Engineer: The target is a bacterial protein annotated as "Pathogenicity locus", possibly a single domain of it: MSDLQKIPGIGKSIEQDLFHIGINCIDDLKGKDPELLFIKSCDYKGYQEDRCLLYVFRLAVYYAENEKRDSNKLKWWYWKDYE

The starting binder is a nanobody: EVQLVESGGGLVQPGGSLRLSCAASGRSLSSSTSAWYRQAPGKGRELVAGISSGGRTLYADSVKGRFTISRDNAKNTLYLQMNSLRPEDTAVYYCAALFPRLLGDDTGISYALLYWGQGTLVTVSS

Modelled complex:
Amino acid sequence: MSDLQKIPGIGKSIEQDLFHIGINCIDDLKGKDPELLFIKSCDYKGYQEDRCLLYVFRLAVYYAENEKRDSNKLKWWYWKDYE
Amino acid sequence: EVQLVESGGGLVQPGGSLRLSCAASGRSLSSSTSAWYRQAPGKGRELVAGISSGGRTLYADSVKGRFTISRDNAKNTLYLQMNSLRPEDTAVYYCAALFPRLLGDDTGISYALLYWGQGTLVTVSS
Repeated sequence: MSDLQKIPGIGKSIEQDLFHIGINCIDDLKGKDPELLFIKSCDYKGYQEDRCLLYVFRLAVYYAENEKRDSNKLKWWYWKDYE
Repeated sequence: EVQLVESGGGLVQPGGSLRLSCAASGRSLSSSTSAWYRQAPGKGRELVAGISSGGRTLYADSVKGRFTISRDNAKNTLYLQMNSLRPEDTAVYYCAALFPRLLGDDTGISYALLYWGQGTLVTVSS
């Protein structure tokens, strides 16, 4: 049973993306590299992924690795490349 | 314009080694996520190894312990050291890179784009 949808920005579609690349729960995200998760997802789906997915993966790893969380960092746009 | 140019492919006997290089121009690999893919005849393209901008790596199960991905930021070059080569490693090997979005490059398009090289052939045969 998946707890992934607890992460802000992760609904059913992105949960399935994570299942396809071997992430089945929040704990599985600890120690993972969001850029490499994104590359794996692009590989699974082909080569055209929305870049917002990368930002959500950055948020997801942060969420999994931190029990105390900055509310500003719970917004996927915090994780854009312009930072 | 971003270009990725692979080199180092060739014919090698089983158990042998090759080192592939991917020279990048136009943008720095230091801020990119880079990867090696391969495509065997009659098969789909598969991810072989990846290296993030922060230096973390991943490998396909079929190559773990035999292949090593690395990046030389000063030379703007991605490498794949291939050891203990097997006939099933025979494929065209492609370099791929994902770069950060450039400031002011927001055209309303949010697609992530992997840039690709032309490929280098590796043949492992007696």

Where do they meet?

Analyst: Mainly along the target's helix from E35 to D43 and nearby loops. Binder T33 in CDR1 and S52, S53 and L58 in CDR2 lie against that helix, while CDR3 reaches target F38, E49, R51 and D81. Numbering is sequential along each chain, not an antibody scheme. All structures and outcomes here are computed predictions, untested by experiment.

Engineer: With that design as the template, would the binder bind better or worse after T33K/S52T/R101D/L103F?

Analyst: Far worse, the prediction says, with no reliable pose. In the template, binder T33 and S52 hydrogen-bond to target E35 and D33 respectively. Larger residues may crowd that patch, and an aspartate in CDR3 may repel target D81, but the four substitutions cannot be separated.

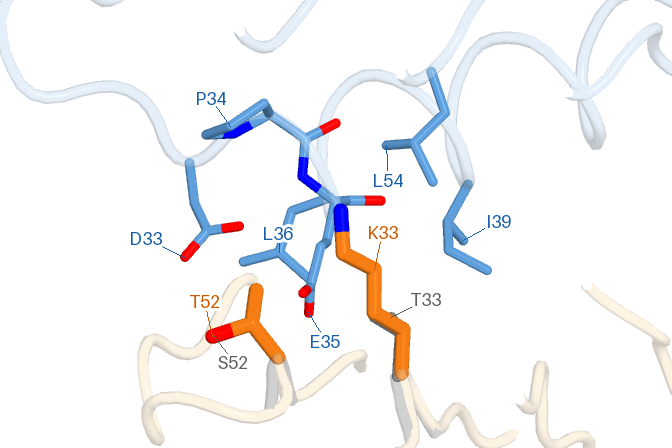
T33K and S52T, laid onto the template's pose, near target D33, E35, L36 and I39, with old side chains gray, new ones orange and target residues blue. The close-ups each come from a single predicted structure, whose polar contacts are dashed; some don't hold up in repeat predictions, and the text doesn't count them.

Engineer: Is P100K/R101F/L113T/L114I, all in CDR3, likely to strengthen binding?

Analyst: No, it probably weakens it. Binder P100 rests against target D81, which also bonds to the backbone of binder R101, while both leucines make only marginal contact. Disturbing that D81 grip is plausible, though the variant's placement is too uncertain to tell.

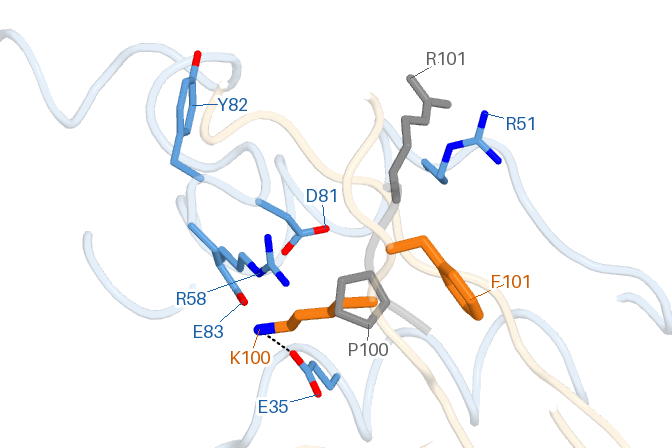
P100K and R101F near target R51, D81, Y82 and E83.

Engineer: Is S52L/L113S expected to increase affinity for the target?

Analyst: No; a decrease is expected, and no dependable pose emerges. Leucine cannot make the hydrogen bond from binder S52 to target D33 and may be too bulky beside target E35 and L36. L113S could also contribute.

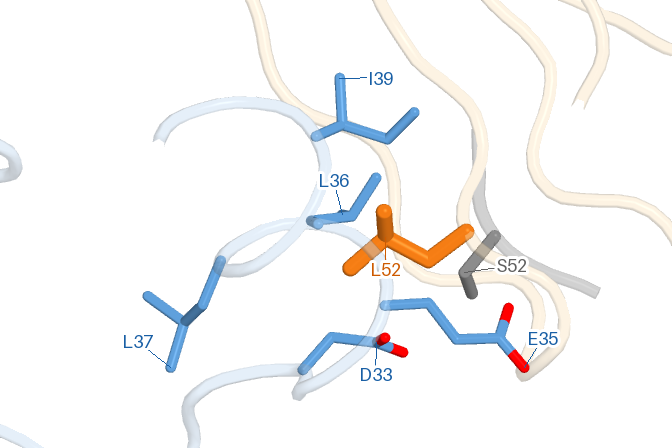
S52L, laid onto the template's pose, near target D33, E35 and L36.

Engineer: Would binding be better or worse after S52G/S110H/L113I/L114Y?

Analyst: Better, by prediction, and this becomes the template. Binder Y114 lies against target Q48, where leucine had only grazed the surface. Binder H110 keeps the backbone bond to target R51, I113 remains marginal, and G52 gives up the bond to target D33. Binder P100 and R101 gain contacts with target Y82 and E83, while framework Y37 and W116 lose theirs. A better-seated CDR3 may outweigh the losses, but no single substitution can be credited.

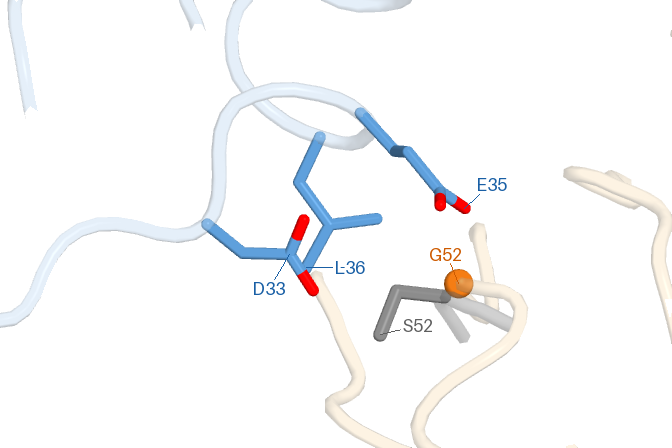
S52G near target D33, E35 and L36.

Engineer: Is G52S/L103K likely to strengthen binding?

Analyst: Yes, likely, and both substitutions carry forward. Binder S52 again bonds to target D33 and fits against E35 and L36. In CDR3, K103 loses leucine's packing against target Y82 and its backbone bond to E83, and binder Y114 leaves target Q48. The restored hydroxyl is the likelier benefit, though this step does not isolate it.

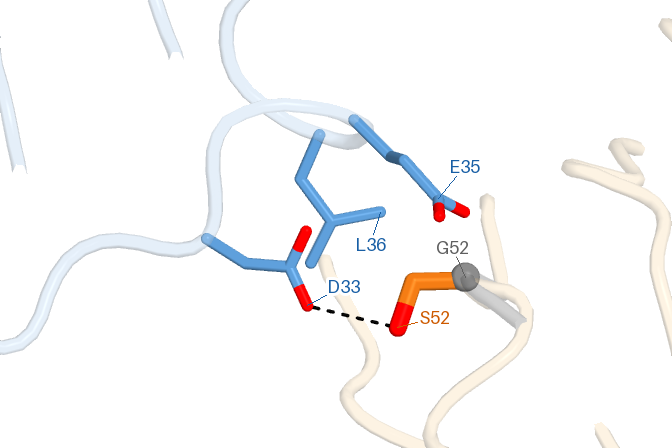
G52S near target D33, E35 and L36.

Engineer: Is A35V, in CDR1, expected to increase affinity?

Analyst: No; little change is expected, so the template stays. Valine meets target I39, which alanine only brushed, and binder Y114 reaches it too. Extra hydrophobic contact there apparently adds little.

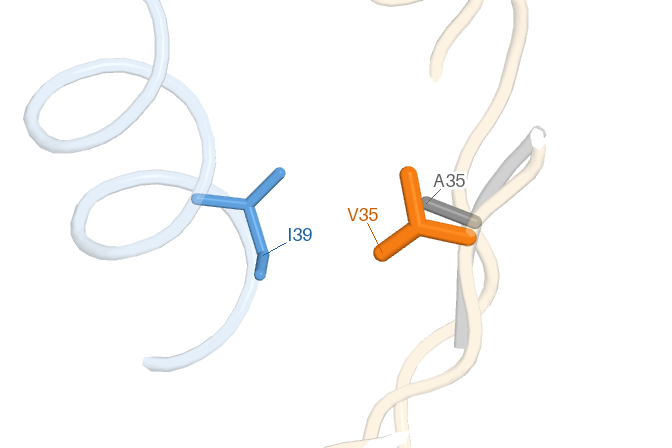
A35V beside target I39.

Engineer: Would the binder do better or worse with L58I/K103G?

Analyst: Far worse in the modelling, which cannot place it confidently. Binder L58 lies across target L36, I39 and K40, and isoleucine, branching nearer the backbone, may fit that helical surface poorly. Binder K103 hardly contacts the target, but glycine could loosen CDR3, so either may be responsible.

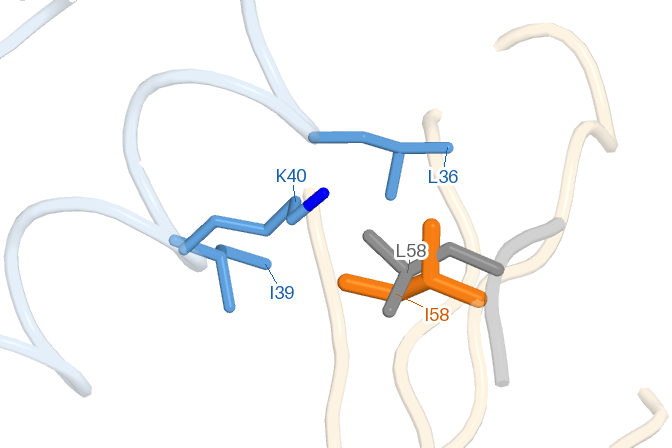
L58I near target L36, I39 and K40.

Engineer: Is P100W likely to strengthen binding?

Analyst: No, it probably weakens it. Proline sits against target D81 and Y82, whereas tryptophan turns to target F38, R51 and L54. Binder Y114 regains target Q48, but binder R27 and S31 lose their salt bridge and hydrogen bond to target E83, and H110 loses its backbone bond to target R51. The large ring seems to gain packing at the expense of polar contacts.

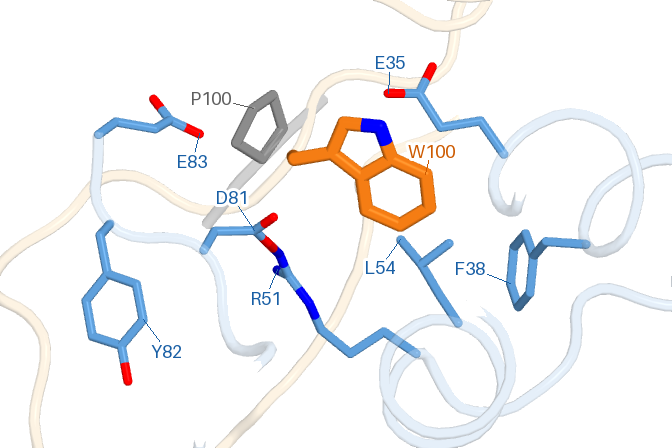
P100W among target F38, R51, L54, D81 and Y82.

Engineer: Is I113L expected to raise affinity?

Analyst: Yes, an increase is expected, and it joins the template. Isoleucine had no consistent contact, while leucine settles against target Q48. The two are equal in size, so shape probably lets leucine reach the glutamine.

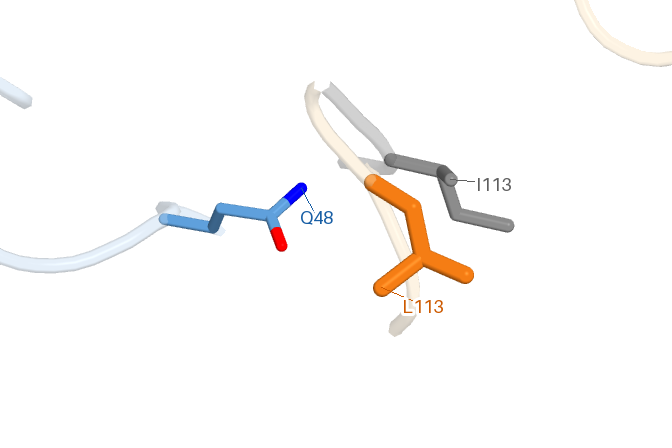
I113L beside target Q48.

Engineer: Would binding be better or worse after Y111E, in CDR3?

Analyst: Neither, it is predicted to be similar, and the template keeps tyrosine. That residue only skims target D50 and R51, and glutamate only skims target Q48, so little seems to depend on this side chain.

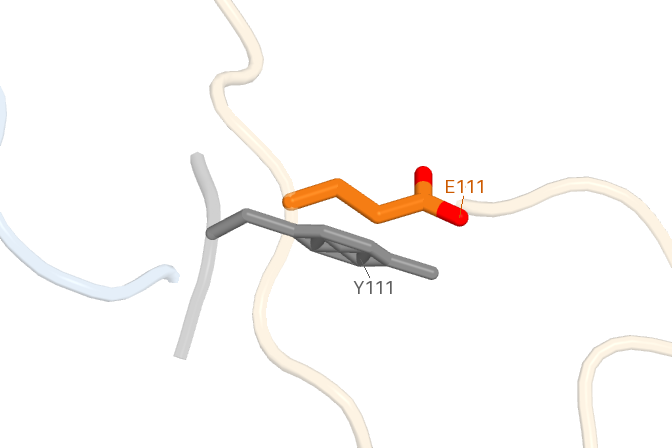
Y111E, with no target residue close enough to draw.

Engineer: Is K103G/H110S/A112L/Y114D likely to strengthen binding?

Analyst: No, it probably weakens it greatly. Binder Y114 now covers target C42 and Q48, and aspartate loses both. Binder position 112 shifts from target R51 to C42, G103 loses the backbone bond that this template makes to target E83, and S110 gains one to target E49. Binder S31 lets go of target E83, packing against target Y82 disappears, and binder R101 nears the likewise positive target R51. This suggests a broad rearrangement of CDR3.

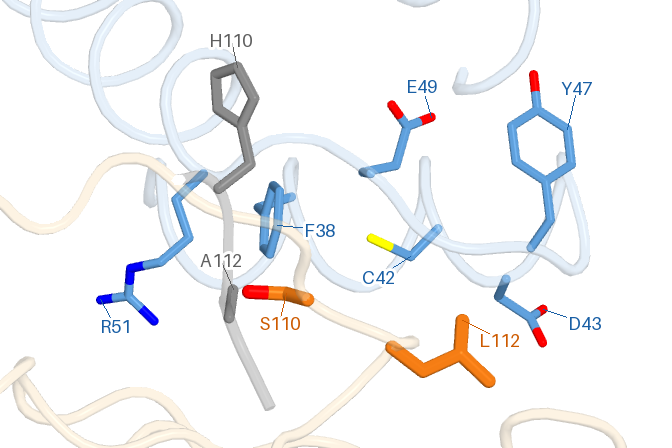
A112L and H110S, with the old binder laid onto the new pose, near target C42, E49 and R51.

Engineer: Is L98M/P100K expected to increase affinity?

Analyst: No; a decrease is expected. Binder M98 still meets target F38, and K100 still meets target D81, Y82 and E83, so the contacts do not explain it. Proline's rigidity may matter more than a positive charge near these acids.

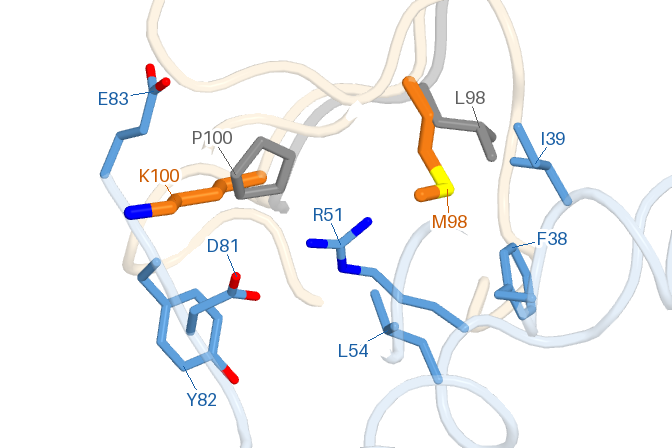
P100K and L98M near target F38, D81, Y82 and E83.

Engineer: Would the binder bind better or worse after R27H/F99L/P100T/L113I?

Analyst: Far worse, according to the prediction. Binder H27 in CDR1 loses arginine's salt bridge to target E83, L99 loses the backbone bond to target R51, and I113 draws back from target Q48. Binder T100 gains hydrogen bonds to target R51 and D81, and H110 to target Y55, but these apparently cannot compensate.

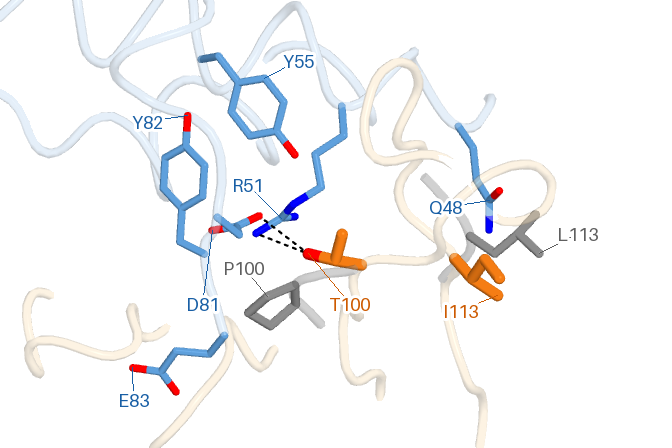
P100T and L113I near target Q48, R51, Y55 and D81.

Engineer: Is T33N/P100K likely to strengthen binding?

Analyst: No, it probably weakens it sharply, leaving no trustworthy pose. Binder T33 hydrogen-bonds to target E35 and also leans on I39, a double role suited to threonine's hydroxyl and methyl. Asparagine lacks that nonpolar group, though the proline is lost in the same step.

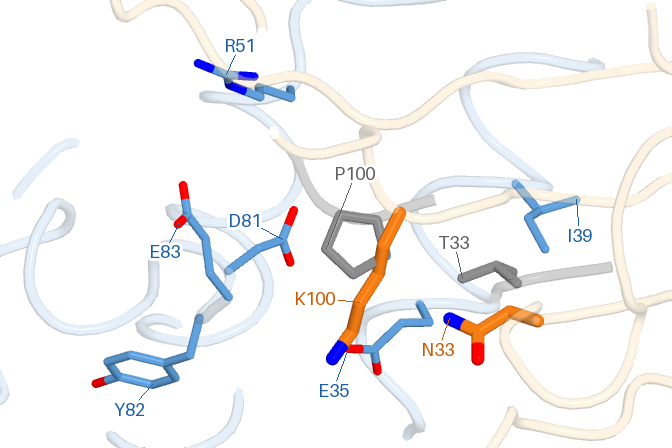
P100K and T33N near target E35, I39, D81 and Y82.

Engineer: Is R56A/P100T/Y111W/L113V expected to increase affinity?

Analyst: No; a large decrease is expected. Binder A56 in CDR2 loses arginine's hydrogen bond to the backbone of target G31, T100 retains only target D81, and V113 no longer reaches target Q48. Binder W111 gains contact with target D50, seemingly too little to offset these scattered losses.

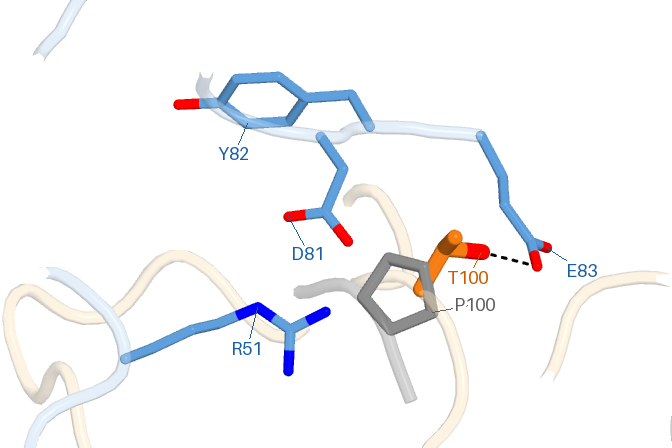
P100T near target R51, D81, Y82 and E83.

Engineer: Would binding be better or worse after S28G/G50S/R56Y/P100E?

Analyst: Far worse is the prediction, and the pose is uncertain. Glutamate at binder position 100 could be repelled by target D81 and E83, and tyrosine may not reproduce arginine's bond to target G31. Binder S28 in CDR1 and G50 in CDR2 make only slight contact, but their substitutions cannot be excluded as causes.

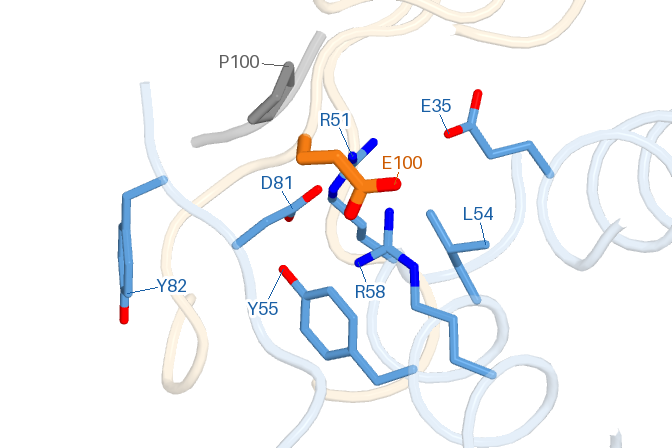
P100E, laid onto the template's pose, near target E35, R51, D81 and Y82.

Engineer: Which design ranks best overall?

Analyst: The template from the I113L step, which differs from the start by L103K/S110H/L114Y and is predicted to bind far better, with a confidently modelled interface: EVQLVESGGGLVQPGGSLRLSCAASGRSLSSSTSAWYRQAPGKGRELVAGISSGGRTLYADSVKGRFTISRDNAKNTLYLQMNSLRPEDTAVYYCAALFPRLKGDDTGIHYALYYWGQGTLVTVSS

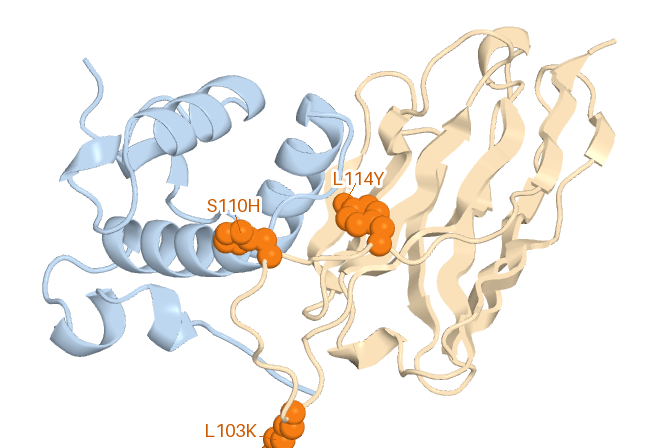
The final complex, target pale blue and binder pale orange, with side chains that differ from the start as orange spheres.

Engineer: What does this target want from a binder?

Analyst: Along the target's helix, the predictions favor small hydroxyl residues at binder 33, 52 and 53 to bond with target D33 and E35, and leucines at binder 47, 58 and 98 to cover target L36, F38 and I39. Binder R56 reaches the backbone of target G31.

At the target's acidic tail, D81 to E83, they favor proline at binder 100, polar support from R27 and S31, and backbone bonds from 101 and 103. Around target Q48, they favor leucine at binder 113 and, less certainly, tyrosine at 114.

They disfavor replacing binder P100: every variant that does so ranks lower, though only tryptophan is tried alone. The combined substitutions also caution against changing binder T33 or R56, or putting bulk at 52, glycine at 103 or aspartate at 114. Added packing is not favored when it costs existing polar contacts.